Q: The target is Phage-Barnase-EndoU-ColicinE5/D-RelE like nuclease 2 domain-containing protein: MDVVKSKNDVSIRLTEERWFHVTEEHSEMAGYYFEVLETVEEPDAIYEGKAGECIAIREIEDGKNIVVVYRELSKEDGFVITAFLTKRKKQFERRRKIWKQ

The starting nanobody is: EVQLLESGGGEVQPGGSLRLSCAASGFTFSSYVMSWYRQAPGKQREWVSIIFRLGSTFYAESVKGRFTISRDNAKNTLYLQMSSLRAEDTAVYYCARKDPGARLGDGNESSHYWGQGTLVTVKP

This is the structural model for those sequences.
């Protein structure tokens, strides 16, 4: 299990169980474990999800974006829900932006 | 051309300490996540530690609490401070630039740029 700080200075956990779930749902995420952590710590932007989750986005290659969905449970604890790659980041730009570079 | 040059290896007694250095050139060092790997005789190369561009660090369980990774972006240099060394730490240590998509623990290939390595020998 590894932990990084969000832009709200909240400790966000990426557990072995959540990582297994991510790679089962999104097999393309194999090899991107640390990029998930880096995206929480240093995103290009963060958007709000419908249930109040945080959607962090970072471009890792031209046209390829990593999306990390995480939740802040308190000022001191949170966790990664899921992550995936996308070429279509503009779908998220309709959401409320809660942080930008 | 990307170049990574490790140094600082040598022989040490159990419980001893060493500091490895990796001089980087041919790329913007501060823009990359950097890592250390090691390869013991007859074994596959294994991940040791990783440091993010802004300084967050992570370690393999076998070295956690004994090894410290750091970087000096002004000097284009990656470091590994090794303490409480054990016989099982005997290996060639490699500096690596982590490219996106390289798997955790994957000591092979095409997703990394590698140095030549520096030998650390912990005497029995």

How does it sit?

A: Numbering each chain sequentially, binder W47, I50, F52, F58 and L104 gather around target F34. Binder R53 and K98 form salt bridges with nearby target glutamates. All structures and effects here come from computation, not experiment.

Q: Does F to Y at position 52, with S to T at position 56, impair predicted binding?

A: In CDR2, F52 rests against target F34, L37 and E38, and S56 hydrogen-bonds to target E41. Yes, predicted binding is impaired. No reliable pose emerges to show which substitution is responsible.

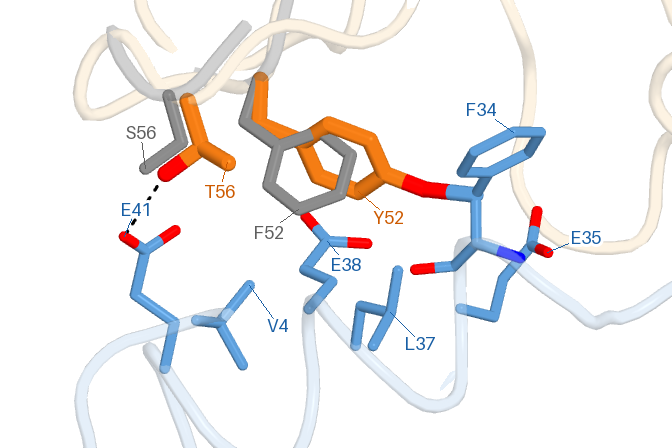
F to Y at position 52 and S to T at position 56 (old gray, new orange), near target F34, L37 and E41 (blue). These views use one predicted model apiece and draw its polar contacts as dashes; the text goes by what most predictions agree on, which may be fewer bonds.

Q: Is F to Y at position 52 alone expected to be stronger or weaker than the running best?

A: This ring meets target F34, L37 and E38. The variant is predicted weaker, with uncertain placement. The added hydroxyl may suit this largely nonpolar spot poorly.

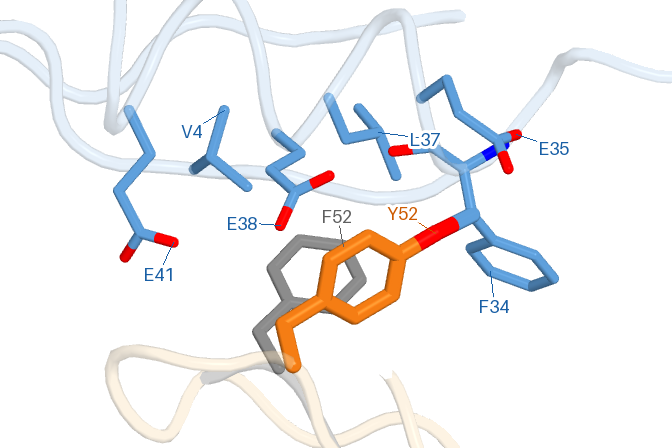
F to Y at position 52, near target F34, L37 and E38.

Q: What happens to modelled affinity with D to R at position 99?

A: D99, in CDR3, grazes target E35. Predicted affinity rises, making this the running best. R99 finds no steady partner, but the binder shifts, bringing L54 against target E41. Removing negative charge near an acidic surface probably helps.

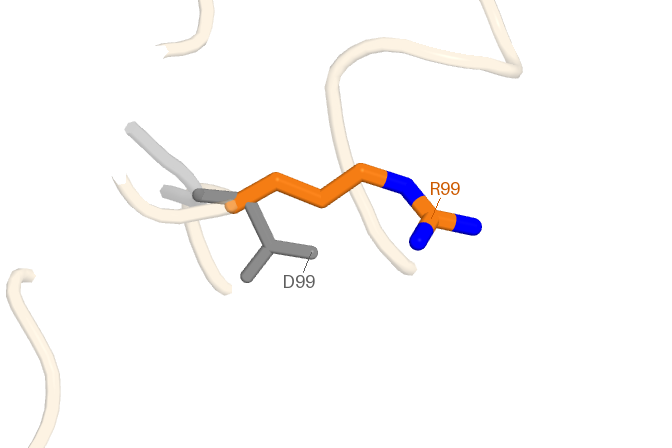
D to R at position 99, with the old binder overlaid on the new pose.

Q: How does R to Y at position 53 compare with the running best?

A: R53, in CDR2, forms salt bridges with target E38 and E42. The variant is predicted to underperform by far. Its pose is unresolved, but tyrosine cannot supply that charge pairing.

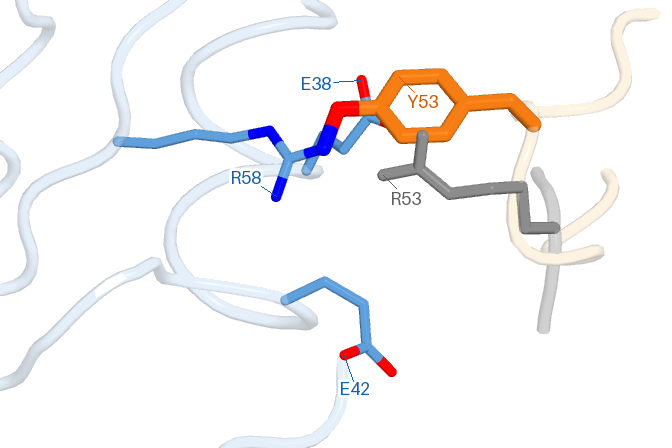
R to Y at position 53, near target E38 and E42.

Q: Is the binder expected to bind better with F to H at position 52?

A: F52 lies on target F34, L37 and E38. No, predicted binding is far worse, without a dependable pose. A smaller, more polar ring likely covers this patch poorly.

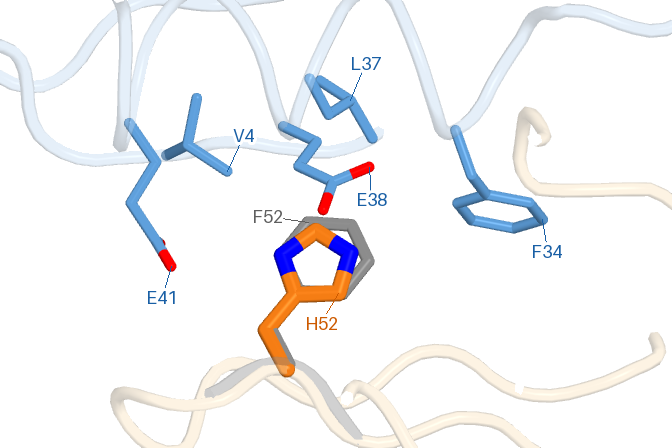
F to H at position 52, overlaid on the earlier pose near target F34 and L37.

Q: Is F to R at position 58 worth synthesizing, judging by predicted affinity?

A: Binder F58, in CDR2, contacts target D2, V4, F34 and L37. No, it is predicted to bind far worse. No clear pose forms, perhaps because a charge replaces a ring amid mostly hydrophobic neighbors.

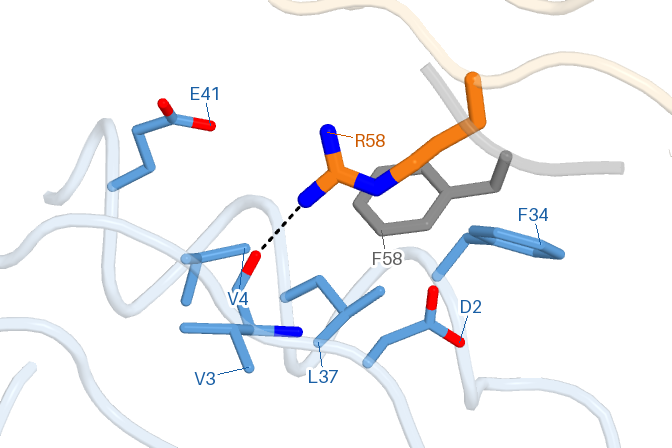
F to R at position 58, near target D2, V4, F34 and L37.

Q: Does R to E at position 53, with L to V at position 104, impair modelled binding?

A: R53 pairs with target E38 and E42, while L104, in CDR3, touches target F34. Yes, predicted binding is severely impaired, and placement is uncertain. Repulsion between glutamates is plausible, though valine may contribute.

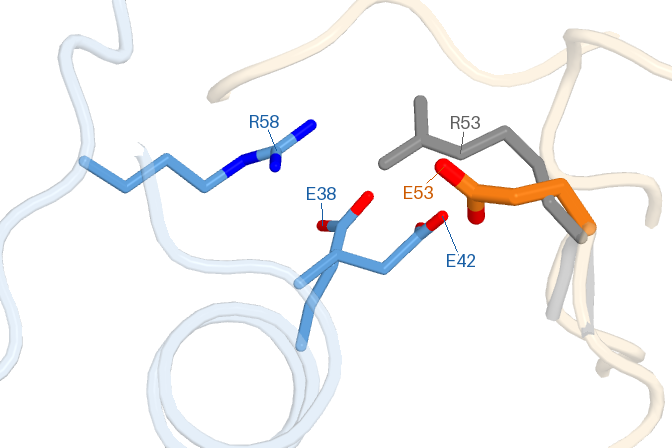
R to E at position 53, overlaid on the earlier pose near target E38 and E42.

Q: Is F to L at position 58, with L to R at position 104, expected to be stronger or weaker?

A: Both original residues touch target F34, and F58 also reaches target D2, V4 and L37. The variant is predicted much weaker. In a shifted pose, R104 gains a salt bridge to target D2, but L58 loses target V4 and L37. The bridge apparently cannot offset the other changes.

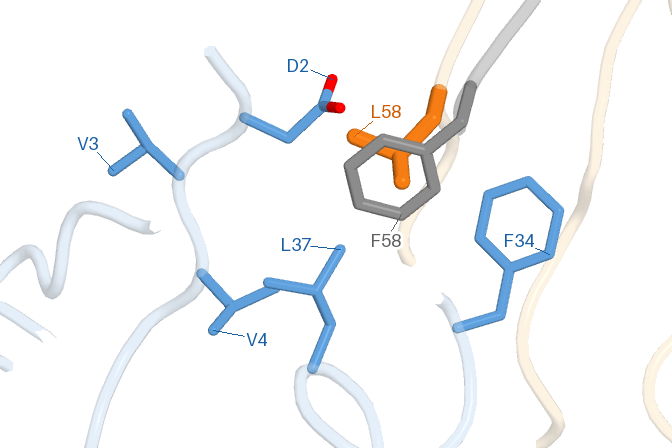
F to L at position 58, near target D2, V4, F34 and L37.

Q: What happens to computed affinity with F to Y at position 58 and L to P at position 104?

A: Again, both replace residues against target F34. Predicted affinity falls sharply, leaving no trustworthy pose. Either a buried hydroxyl or a proline-constrained loop could be responsible.

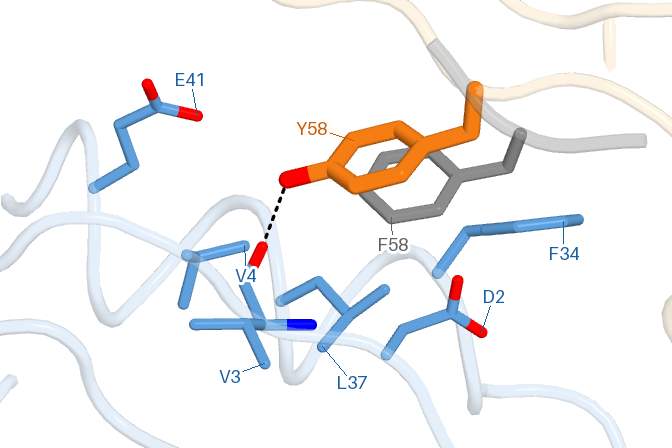
F to Y at position 58, near target D2, F34 and L37.

Q: How does R to K at position 53 compare with the running best?

A: R53 bridges to target E38 and E42. The variant is predicted to roughly match the running best and is not carried forward. K53 keeps the E42 bridge, suggesting that positive charge matters more than arginine's shape.

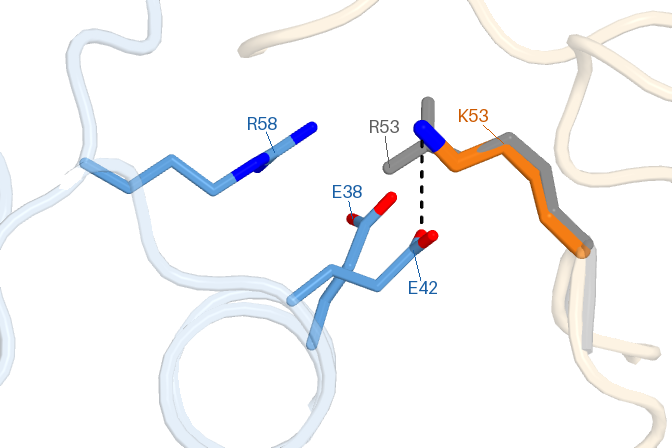
R to K at position 53, near target E38 and E42.

Q: Is modelled binding better with V to P at position 33 and R to L at position 103?

A: V33, in CDR1, brushes target E38; R103, in CDR3, hydrogen-bonds to target A30's backbone and lies against G31 and Y32. No, predicted binding is far worse. Without a settled pose, distortion by proline and loss of arginine's contacts both remain possible.

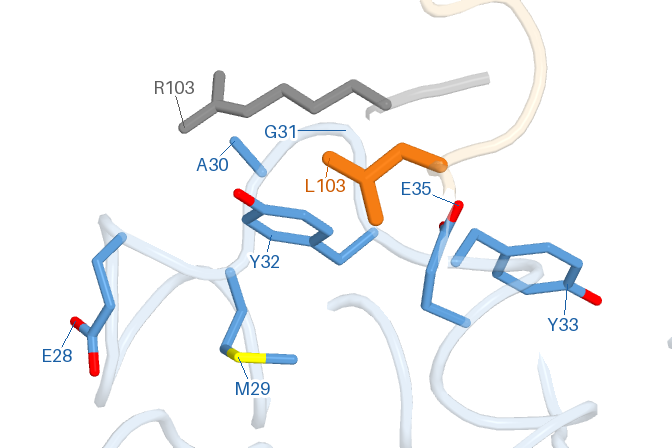
R to L at position 103, overlaid on the earlier pose near target A30, G31 and Y32.

Q: Is L to T at position 104, with G to A at position 107, worth synthesizing?

A: L104 touches target F34, while G107 has no lasting contact. Yes, likely worth it: predicted binding improves, and both join R99 in the running best. T104 keeps the F34 contact and hydrogen-bonds to target E35, while binder G101 gains a backbone bond to target I60. These bonds may explain the gain, though neither substitution is isolated.

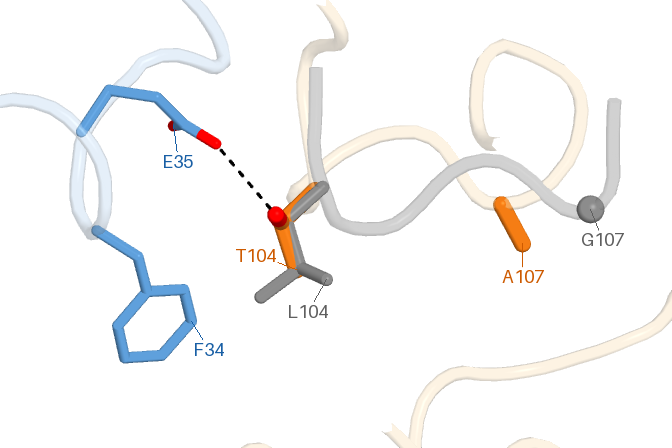
L to T at position 104 and G to A at position 107, with target F34 and E35.

Q: Does V to K at position 33 impair modelled binding?

A: V33 only skims target E38. No, it greatly improves predicted binding and enters the running best. K33 forms salt bridges with target E35 and E38, while binder K98 loses its E35 bridge and R99 loses one to target E61. A lysine placed between two acids seems to outweigh those losses.

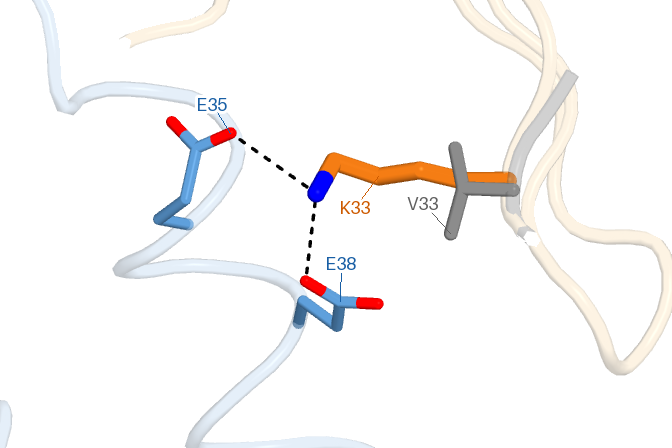
V to K at position 33, near target E35 and E38.

Q: Is R to Q at position 53, with A to G at position 102, expected to be stronger or weaker?

A: R53 now pairs with target E42; A102 lightly touches target Y32 and E35. The variant is predicted much weaker. Q53 merely grazes target E38, and G102 target G31. The lost salt bridge is a likely cause, though glycine may also loosen CDR3, which loses backbone bonds to the target.

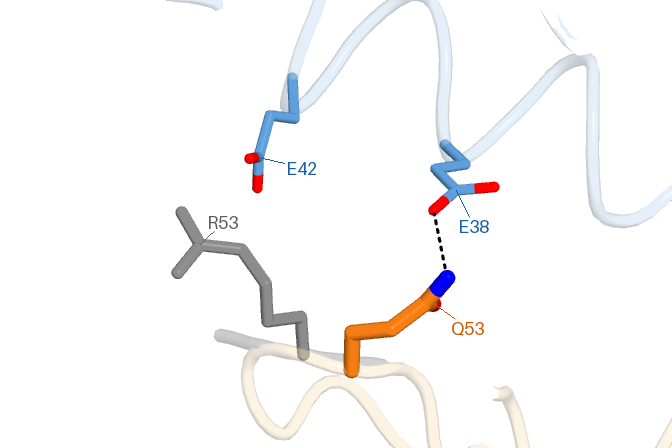
R to Q at position 53, near target E38 and E42.

Q: What happens to computed affinity with G to Y at position 101?

A: G101's backbone hydrogen-bonds to target Y32 and I60. Predicted affinity falls. Y101 leans on target E61 instead, and binder R103 loses its hold on target A30 and Y32. The bulk probably displaces the loop.

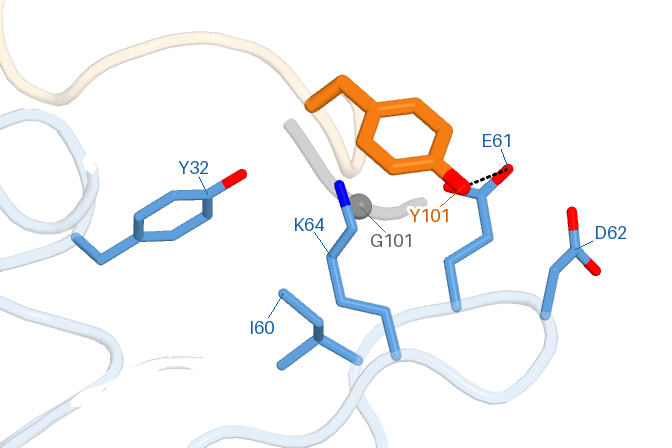
G to Y at position 101, near target Y32, I60 and E61.

Q: How does F to H at position 58, with R to L at position 103, compare?

A: F58 covers target D2, F34 and L37; R103 engages target A30 through Y32. The variant is expected to underperform the running best by a wide margin. H58 only hydrogen-bonds to D2, and L103 touches only A30, so reduced packing at either site could explain it.

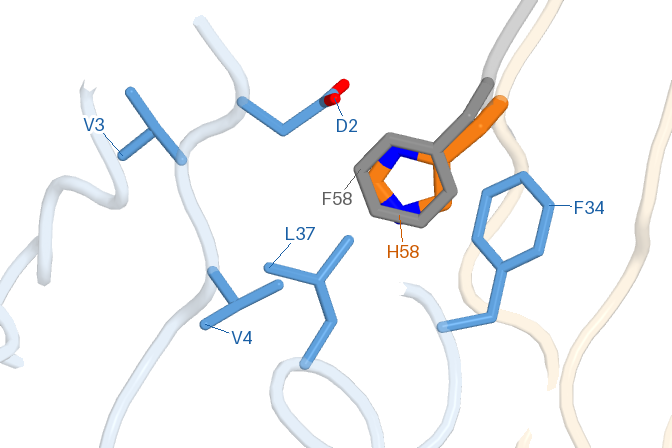
F to H at position 58, near target D2, F34 and L37.

Q: Is modelled binding better with F to M at position 58 and G to S at position 101?

A: F58 sits on target D2, F34 and L37, and G101 bonds to target Y32 and I60. No, predicted binding is far worse, with no convincing pose. Methionine may pack less well, or serine may crowd the loop.

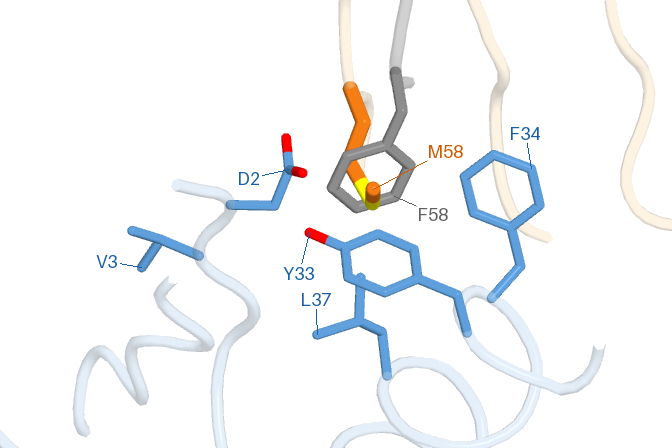
F to M at position 58, near target D2, F34 and L37.

Q: Is A to F at position 102, with T to S at position 104, worth synthesizing?

A: A102 brushes target Y32 and E35; T104 contacts target F34 and E35. No, it is predicted to bind worse. S104 preserves threonine's contacts, but F102 finds no stable partner and binder G101 loses both backbone bonds. The large ring may disturb the loop, though serine cannot be cleared.

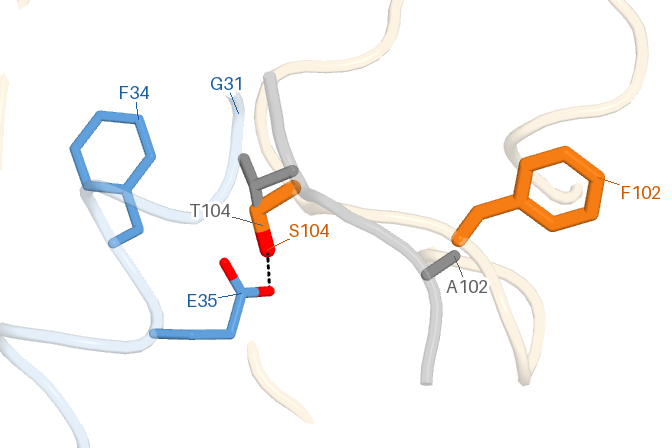
T to S at position 104 and A to F at position 102, with target G31, F34 and E35.

Q: Does F to R at position 58, with G to P at position 101, impair modelled binding?

A: F58 meets target D2, F34 and L37, while G101 holds target Y32 and I60. Yes, predicted binding is heavily impaired, and the pose is undetermined. Arginine here is already unfavorable alone, and proline may add backbone strain.

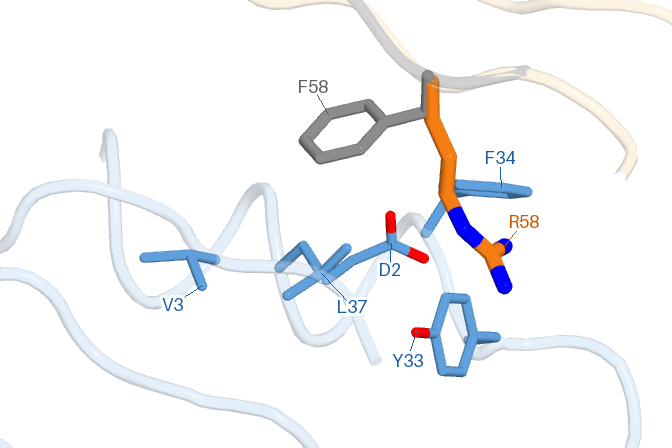
F to R at position 58, overlaid on the earlier pose near target D2, F34 and L37.

Q: Which design ranks highest overall?

A: It carries V to K at position 33, D to R at position 99, L to T at position 104 and G to A at position 107. It has a confidently modelled interface and is predicted to bind far better than the start.

Its sequence is: EVQLLESGGGEVQPGGSLRLSCAASGFTFSSYKMSWYRQAPGKQREWVSIIFRLGSTFYAESVKGRFTISRDNAKNTLYLQMSSLRAEDTAVYYCARKRPGARTGDANESSHYWGQGTLVTVKP

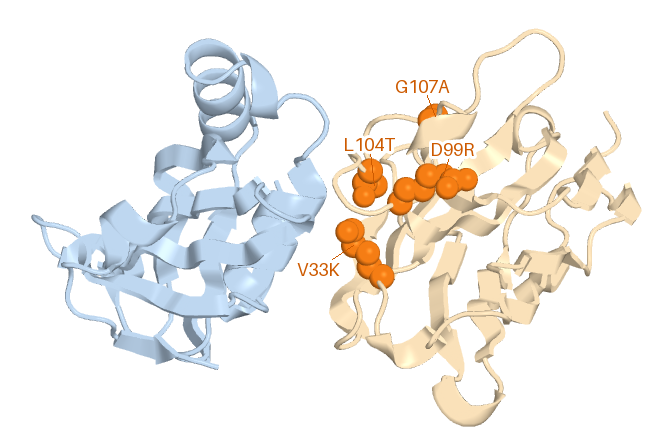
The final complex, with the target pale blue, the binder pale orange and side chains differing from the start as orange spheres.

Q: What does this target want from a binder?

A: The predictions favor hydrophobic cover over target F34 and L37, from binder F52 and F58, supported by W47 and I50. Around that patch, they favor positive charge: K33 between target E35 and E38, arginine or lysine at position 53 facing target E42, and arginine over aspartate at position 99. In CDR3, they favor G101 for its close backbone contacts and, on evidence from paired substitutions only, R103 along the target's loop and T104 beside target F34 and E35.

They argue against replacing either phenylalanine, even with another ring, removing the positive charge at position 53, or adding bulk at position 101 and possibly 102. Every proline variant also fares poorly, though each carries a second substitution.